A nanobody against a Flavobacteriaceae carboxypeptidase-like regulatory domain-containing protein

An isoleucine stood out at this site, set in a target loop between a phenylalanine and a glycine, with the starting nanobody gathered around both its side chain and its backbone. The target was a carboxypeptidase-like regulatory domain-containing protein from Flavobacteriaceae, possibly just one domain of it. All structures and all gains or losses in binding were computed, and none was checked by experiment.

Target sequence: MKNCKKTTLILLILIFQKSFGQENIITGKVVDNQLTELPMALIKCGSKIIDTTDFSGNFKFKLTPEIKKITIEFIGFDSETITISGNCNVIEVVMLESGIYDFVSLKTAERKRNRRRNKLLPKLYAEAYQKKIFRNEKPCW

Starting nanobody: EVQLVESGGGLVQAGGSLRLSCVASGISIDLKVMAWYRQPPGNERDWVATIDLKKTYYADSVKGRFTVSRDNAKNTLYLQMNSLEPEDTATYYCWDQLREIWGQGTLVTVSS

Predicted complex (target, then binder):
């Protein structure tokens, strides 16, 4: 993907950010719906893998102007798409195991996924914060 | 060159068991996220099971009947399938999440 040229983008970030003395670094953590860390989850920009989570579920990459959203993928889980905003540098994600919407249309699967997300995620994010797994009570993304 | 080769499929009666193997070459499967998928006749591939560094995960349709495991000494991923049903009839594939590589598949046919 031409919007995800990691090597070229790293050089541009360094040049652009010198006047303010700070690199724009995105960090984050990925856990499953039982709040267990998900190692080796894929962090993608388009089809390009830009990072993977480590054994503790943590990821880190340098943000460039061409990275406007990322997708987090793990086999057997619903993917999460995150639009990068200027005030959200720590991305904490609970991923849900895929539900029983195999063999249905893409539109139907999306509706079921959204229902499940709305039902489960607020409680899981609150629990992750209360257990000090996440730093923030609600995702900033 | 990286290859994944599945084996162990065959014809089995309902209620029976099979163990599928996926032998990897060119990479180590240790500390990798690996998965099993299946493709029923005339249908798309469906996720079956995932093994990561900490846990295993299963599709609802196979929970309690199938077990994914690995043997690092043999560089082999296994799928133990118990209490097989005709609906389990499919070509089974292993998958390396990072490399996005499929094997050739092994056919499992479950007769009633």
């Amino acid at each position: 993907m031409k919007n995800c040229k990691k090597t070229t983008l790293i050089l541009l970030i360094l040049i652009f950010q010198k006047s303010f003395g700070q690199e724009n670094i995105i960090t984050g953590k990925v856990v499953d719906n039982q709040l267990t860390e998900l190692p080796m989850a894929l962090i993608k920009c388009g089809s390009k893998i830009i990072d993977t989570t480590d054994f503790s579920g943590n990821f880190k990459f340098k943000l460039t102007p061409e990275i406007k959203k990322i997708t987090i993928e793990f086999i057997g889980f619903d993917s999460e798409t995150i639009t990068i905003s200027g005030n959200c540098n720590v991305i904490e994600v609970v991923m849900l195991e895929s539900g029983i919407y195999d063999f249905v249309s893409l539109k139907t699967a999306e509706r079921k996924r959204n229902r499940r997300r709305n039902k489960l995620l607020p409680k899981l994010y609150a629990e992750a914060y209360q257990k000090k797994i996440f730093r923030n009570e609600k995702p900033c993304w | 060159e990286v290859q994944l080769v599945e084996s162990g499929g065959g014809l089995v009666q309902a209620g029976g068991s099979l163990r599928l193997s996926c032998v990897a070459s060119g990479i180590s499967i240790d500390l990798k996220v690996m998965a099993w998928y299946r493709q029923p006749p005339g249908n798309e591939r469906d996720w079956v099971a995932t093994i990561d560094l900490k846990k295993t995960y299963y599709a609802d349709s196979v929970k309690g009947r199938f077990t994914v495991s690995r043997d690092n000494a043999k560089n082999t991923l296994y799928l133990q399938m118990n209490s097989l049903e005709p609906e389990d009839t499919a070509t089974y594939y292993c998958w390396d999440q990072l490399r996005e590589i499929w094997g050739q598949g092994t056919l499992v046919t479950v007769s009633s």

Residues are numbered sequentially along each chain, without an antibody scheme. The isoleucine was target I75. Binder A35, Y37, W47 and W95 lay against it, while T50 and Q97 hydrogen-bonded to its backbone. Nearby, binder V33 and CDR2 covered a hydrophobic surface made of target P39, M40, F55, F74 and F77. Salt bridges joined binder K54, K55 and E100 to target E37, D32 and K44, respectively. This design was the first baseline, meaning the best design so far, from which each candidate was made and against which it was judged.

The candidate bearing W95I, in CDR3, was predicted to engage the target far less tightly than the baseline. The tryptophan had rested against target I75, and with isoleucine there the nanobody could not be placed reliably. A smaller side chain may have left I75 poorly covered in this background, though there was no dependable structure to show it. The mutation was dropped.

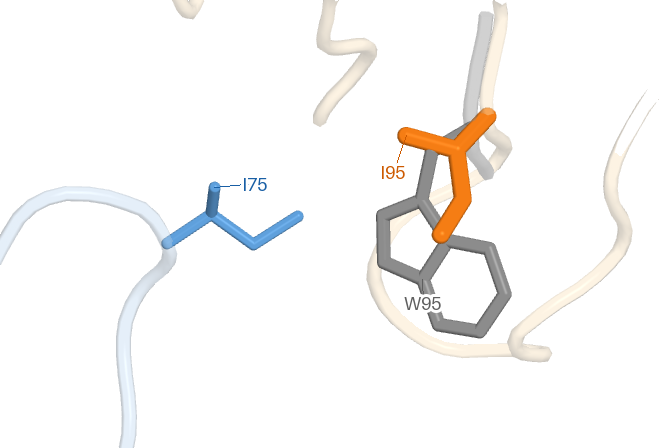
W95I is overlaid on the earlier design's pose beside target I75, with the old side chain gray, the new one orange and the target blue. Dashes in these pictures mark polar contacts in a single prediction; the text follows the consensus of the predictions, so the two can differ.

The next candidate carried L53G, in CDR2, and was computed to bind far less strongly than the baseline. The leucine had lain across target P39 and F55, whereas the glycine variant found no convincing binding position. Glycine offers those rings no side chain and also loosens the backbone, and either effect could have hurt. L53 stayed.

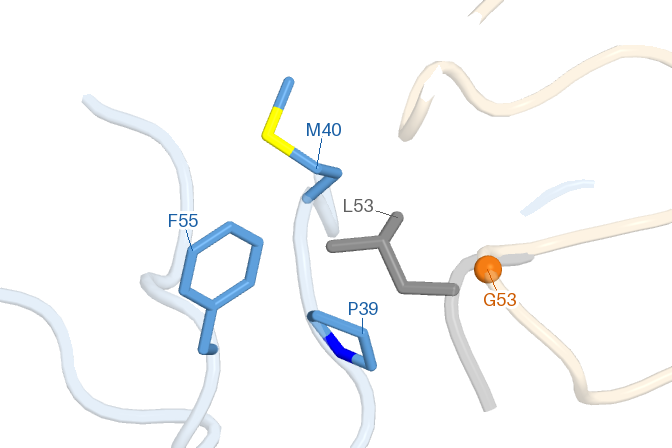
L53G is shown on the earlier design's pose with target P39, M40 and F55.

Benchmarked against the baseline, the candidate combining L53N and Q97M ranked far lower for predicted binding. Its orientation on the target was uncertain. Asparagine put a polar group where leucine had met target P39 and F55. In CDR3, Q97 had touched target L42 and I75 and hydrogen-bonded to the backbone of M40 and I75, a job for which methionine lacks the amide. Either mutation could have been responsible, and neither was kept.

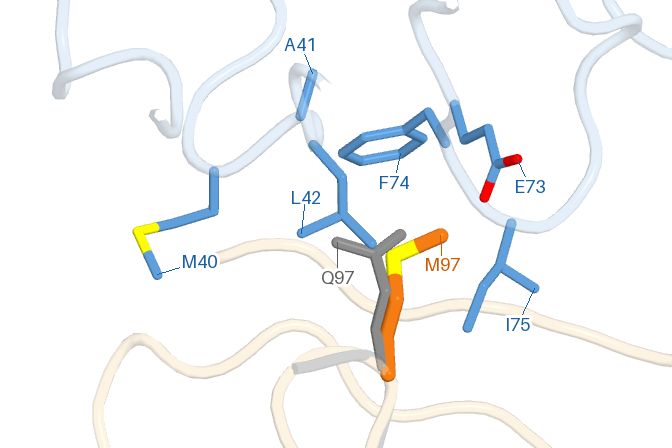
Q97M is shown on the earlier design's pose among target M40, L42, F74 and I75.

With L53S and E100G applied together, binding was expected to weaken greatly. No reliable complex emerged. Serine is small and polar for the surface of target P39 and F55, and glycine at CDR3 position 100 removed the carboxylate that had paired with target K44. The cost of losing that salt bridge could not be separated from that of losing the leucine, and the baseline stood.

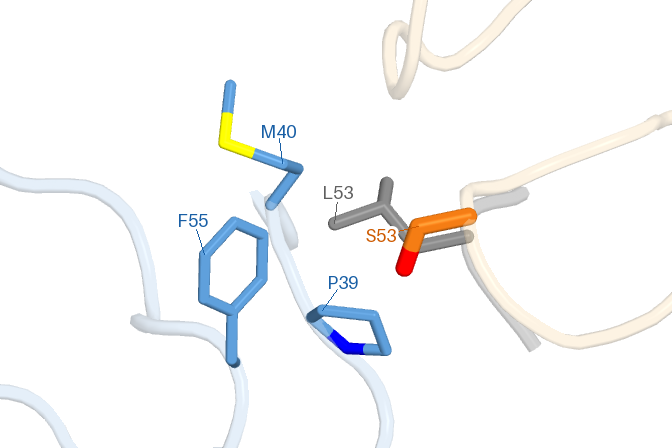
L53S is overlaid on the earlier design's pose near target P39, M40 and F55.

The binder bearing L31N, in CDR1, was predicted to hold the target more tightly than the baseline. Leucine and asparagine alike only grazed target M40, although binder K54 gained a contact with target P39. The local contacts did not explain the improvement; perhaps a polar residue at this marginal position let the neighbouring loops settle differently. L31N entered the baseline.

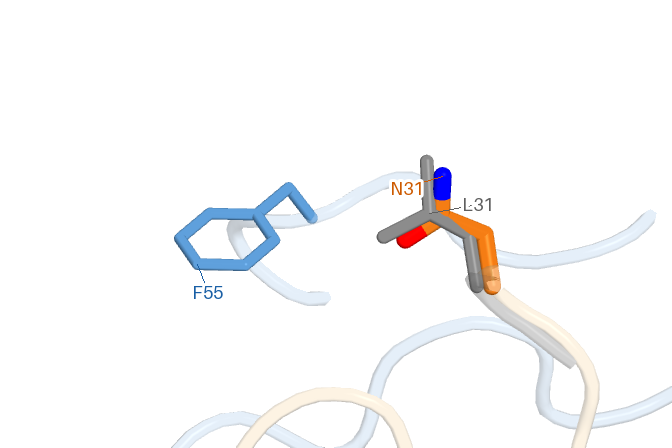
L31N is shown with target F55.

A candidate pairing K54M with L98M bound far less strongly than the new baseline in the prediction. In CDR2, K54 had formed a salt bridge with target E37, lain along P39 and F55, and hydrogen-bonded to the F55 backbone. Methionine there kept no lasting contact, and binder D52 also came away from target P39. In CDR3, M98 settled against target L42 and T52, where leucine had only brushed L42 and I49. The lost lysine seemed the likelier cause, but the pair could not establish that. Both mutations were discarded.

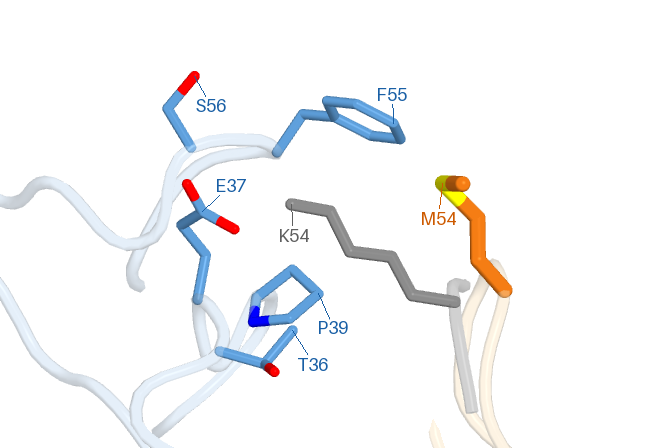
K54M is shown with target T36, E37, P39, F55 and S56.

Set against the baseline, V33W ranked far lower for computed binding. This CDR1 valine had fitted against target M40 and F74, and the tryptophan variant had no well-defined placement. Both residues are hydrophobic, so the probable trouble was size, with an indole forced into a space suited to valine. V33 was retained.

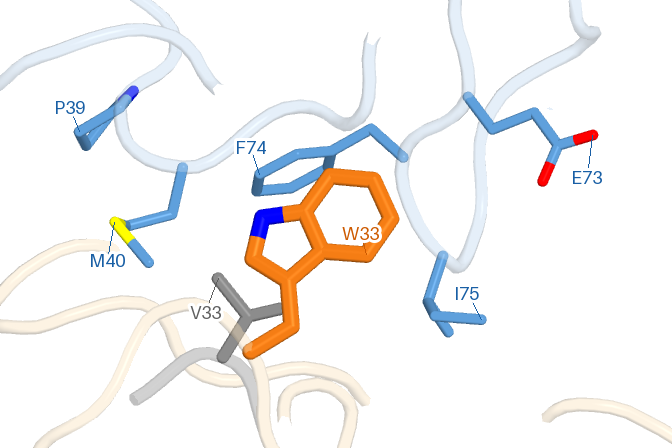
V33W is shown on the earlier design's pose with target P39, M40, E73, F74 and I75.

When L98A was applied, the hold on the target was expected to weaken. The leucine had made glancing contact with target L42 and I49, and alanine kept only a light touch on I49. Even this loose hydrophobic cover over the target's strands apparently contributed something, so the leucine stayed.

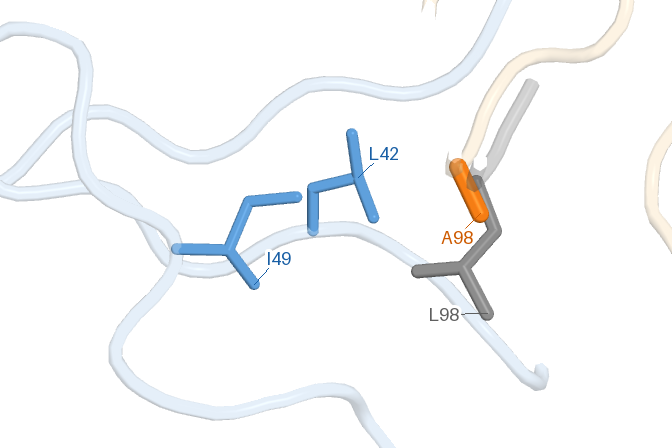
L98A is shown beside target L42 and I49.

The candidate bearing Y57T was modelled as engaging the target far less tightly than the baseline. This CDR2 tyrosine had leaned on target F74 and F77, and without it no trustworthy arrangement was found. A short, branched threonine presumably could not span the two phenylalanines as an aromatic ring did. The mutation was not carried forward.

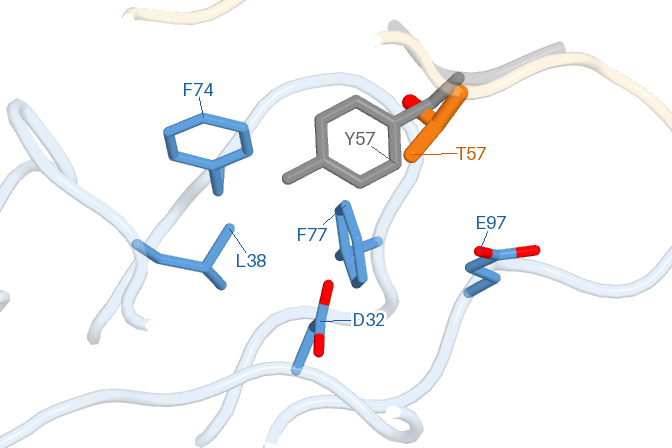
Y57T is shown with target D32, L38, F74, F77 and E97.

Next came D52S together with L53G, and predicted binding was far weaker than for the baseline. Binder D52 had sat against target P39 and F74, and L53 against P39, M40 and F55, but the double variant could not be positioned with confidence. Since L53G alone had already been very damaging, the result said little about the serine. The baseline was unchanged.

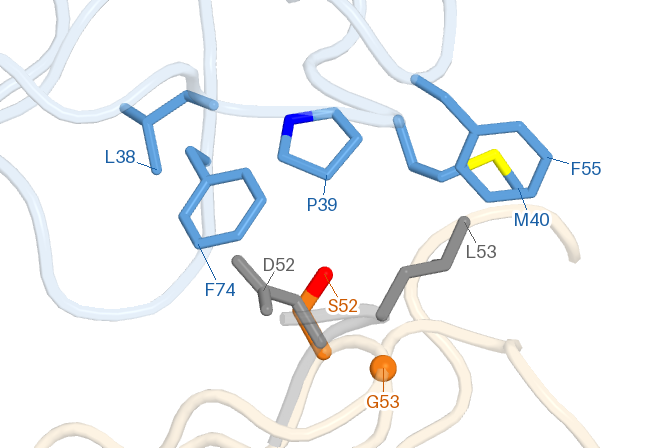
D52S and L53G are shown with target L38, P39, M40, F55 and F74.

Compared with the baseline, D52S alone ranked far higher for predicted binding. Serine kept the contact with target F74 and gave up the packing against P39. Binder Y57 now also reached target D32 and L38, and binder D46 no longer sat close to the like charge of target D102. Holding a carboxylate against nonpolar rings costs it water, so a small neutral residue probably suited this spot better. D52S joined L31N in the baseline, and its success pointed to the glycine as the problem in the preceding pair.

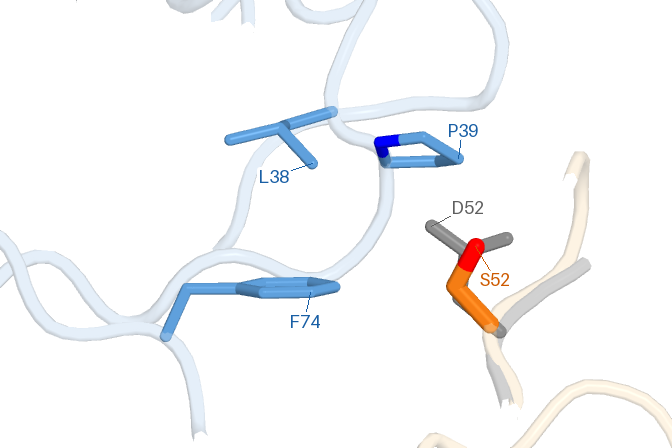
D52S is shown with target L38, P39 and F74.

With K54S introduced, binding was expected to fall below that of the updated baseline. Serine made no persistent contact, giving up the salt bridge to target E37, the packing along P39 and F55, and the hydrogen bond to the F55 backbone. Binder L53 and K55 also lost contact with target F55 and T36, respectively. New contacts from binder W47 to target I75 and binder T50 to target F74 evidently did not compensate, and K54 was kept.

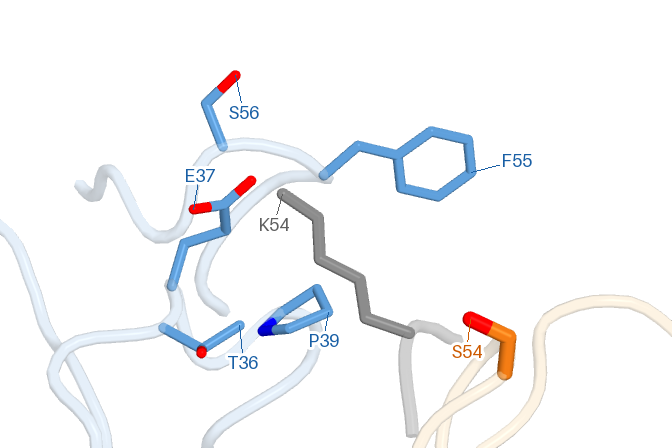
K54S is shown beside target T36, E37, P39, F55 and S56.

The binder bearing S52L was predicted to grip the target far less tightly than the baseline. Leucine itself touched more than serine had, adding target P39 and M40 to F74. However, binder L53 lost those same two residues, and K54 lost its salt bridge with target E37. The larger side chain seemed to win its contacts by displacing its neighbours. Serine remained.

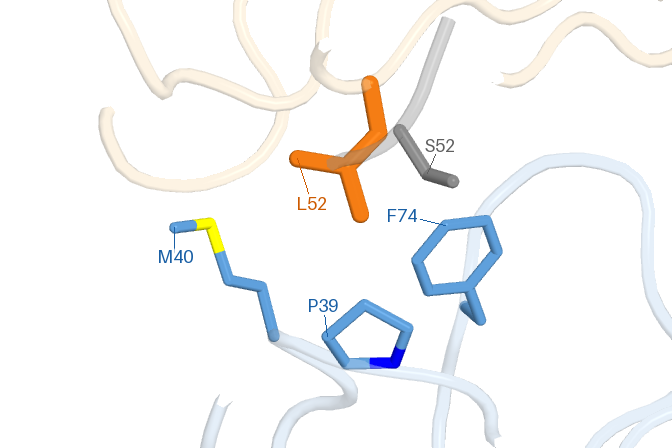
S52L is shown with target P39, M40 and F74.

A candidate combining K32L and W95I was computed to bind more strongly than the baseline. Position 32, in CDR1, had no consistent target contact as either lysine or leucine, and I95 only skimmed target I75, where tryptophan had packed. Elsewhere, binder K54 added packing against target E37 while L53 left target M40. These contacts did not readily account for the gain. W95I alone had been very harmful in the starting design, so its effect probably depended on K32L, on the earlier L31N and D52S, or on some combination. Neither new mutation could be credited separately, and both entered the baseline.

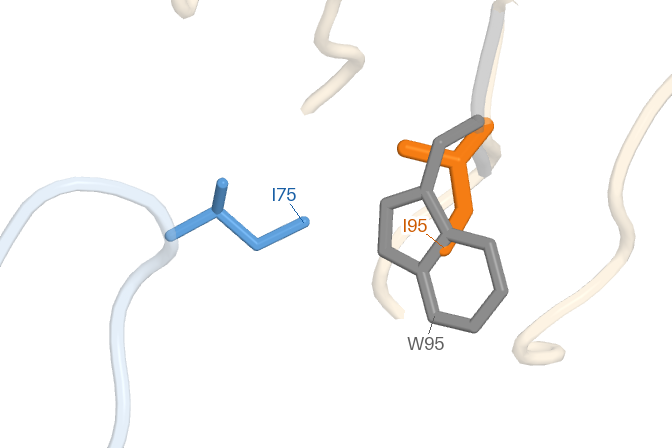
W95I is shown beside target I75.

Benchmarked against that baseline, K54D ranked far lower for predicted binding. Lysine had run along target T36, E37, P39 and F55, with its salt bridge and backbone hydrogen bond intact, whereas aspartate held none of them and was probably repelled by E37. Binder K55 also lost its bonds to target D32 and Q34, and binder E100 its bridge to target K44. Binder S52 gained a hydrogen bond to the backbone of target P39, and K55 came to rest on that proline, apparently to little benefit. The lysine stayed.

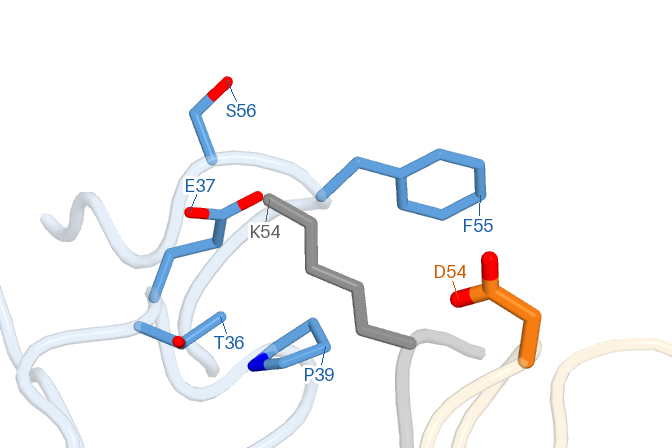
K54D is shown with target T36, E37, P39, F55 and S56.

When N31R and S52Q were applied together, binding was expected to weaken sharply. Binder N31 had been just in reach of target M40, and S52 of target P39 and F74; the variant gave no dependable complex. Crowding by glutamine would fit the result with leucine at 52, but the arginine could also have contributed. Neither was adopted.

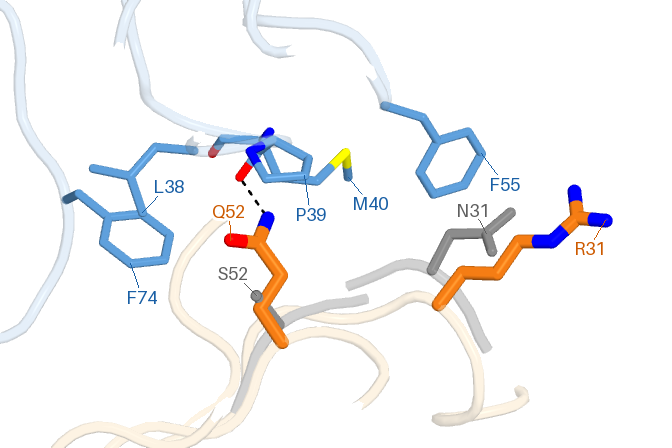
S52Q and N31R are shown with target L38, P39, M40, F55 and F74.

The best design overall therefore carried L31N, K32L, D52S and W95I. Its predicted binding was far better than that of the starting nanobody, and its interface was modelled with confidence.

Final nanobody: EVQLVESGGGLVQAGGSLRLSCVASGISIDNLVMAWYRQPPGNERDWVATISLKKTYYADSVKGRFTVSRDNAKNTLYLQMNSLEPEDTATYYCIDQLREIWGQGTLVTVSS

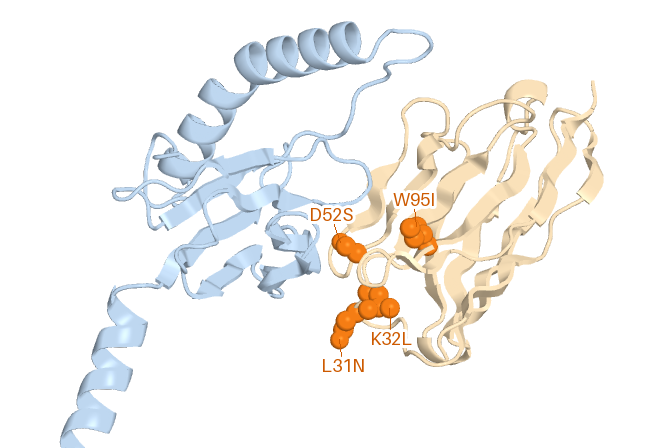
The whole final complex is shown with the target pale blue, the binder pale orange and the side chains that differ from the start as orange spheres.

Taken together, the predictions favored a binder that covered the target's hydrophobic surface without crowding it and met the surrounding charges with opposite ones. Much of this fell to CDR2: a small neutral serine at 52, a leucine at 53 against target F55, a long, positive lysine at 54 reaching target E37, and an aromatic ring at 57 over target F74 and F77. Outside that loop, they favored a compact valine at 33 against target M40 and F74, and leucine over alanine at 98. Asparagine at 31 and the pairing of L32 with I95 were also preferred, for reasons the contacts left unclear.

In the final model, binder A35, Y37, T50 and Q97 still held target I75, and binder K55 and E100 paired with target D32 and K44, although none of these binder positions was tested alone. Binder D46 was again near target D102, a possible repulsion that went unexplored. The changes to avoid, as far as the predictions went, were bulk at 33 or 52, an acid at 52 or 54, loss of the lysine at 54, and trimming the side chains at 53, 57 or 98.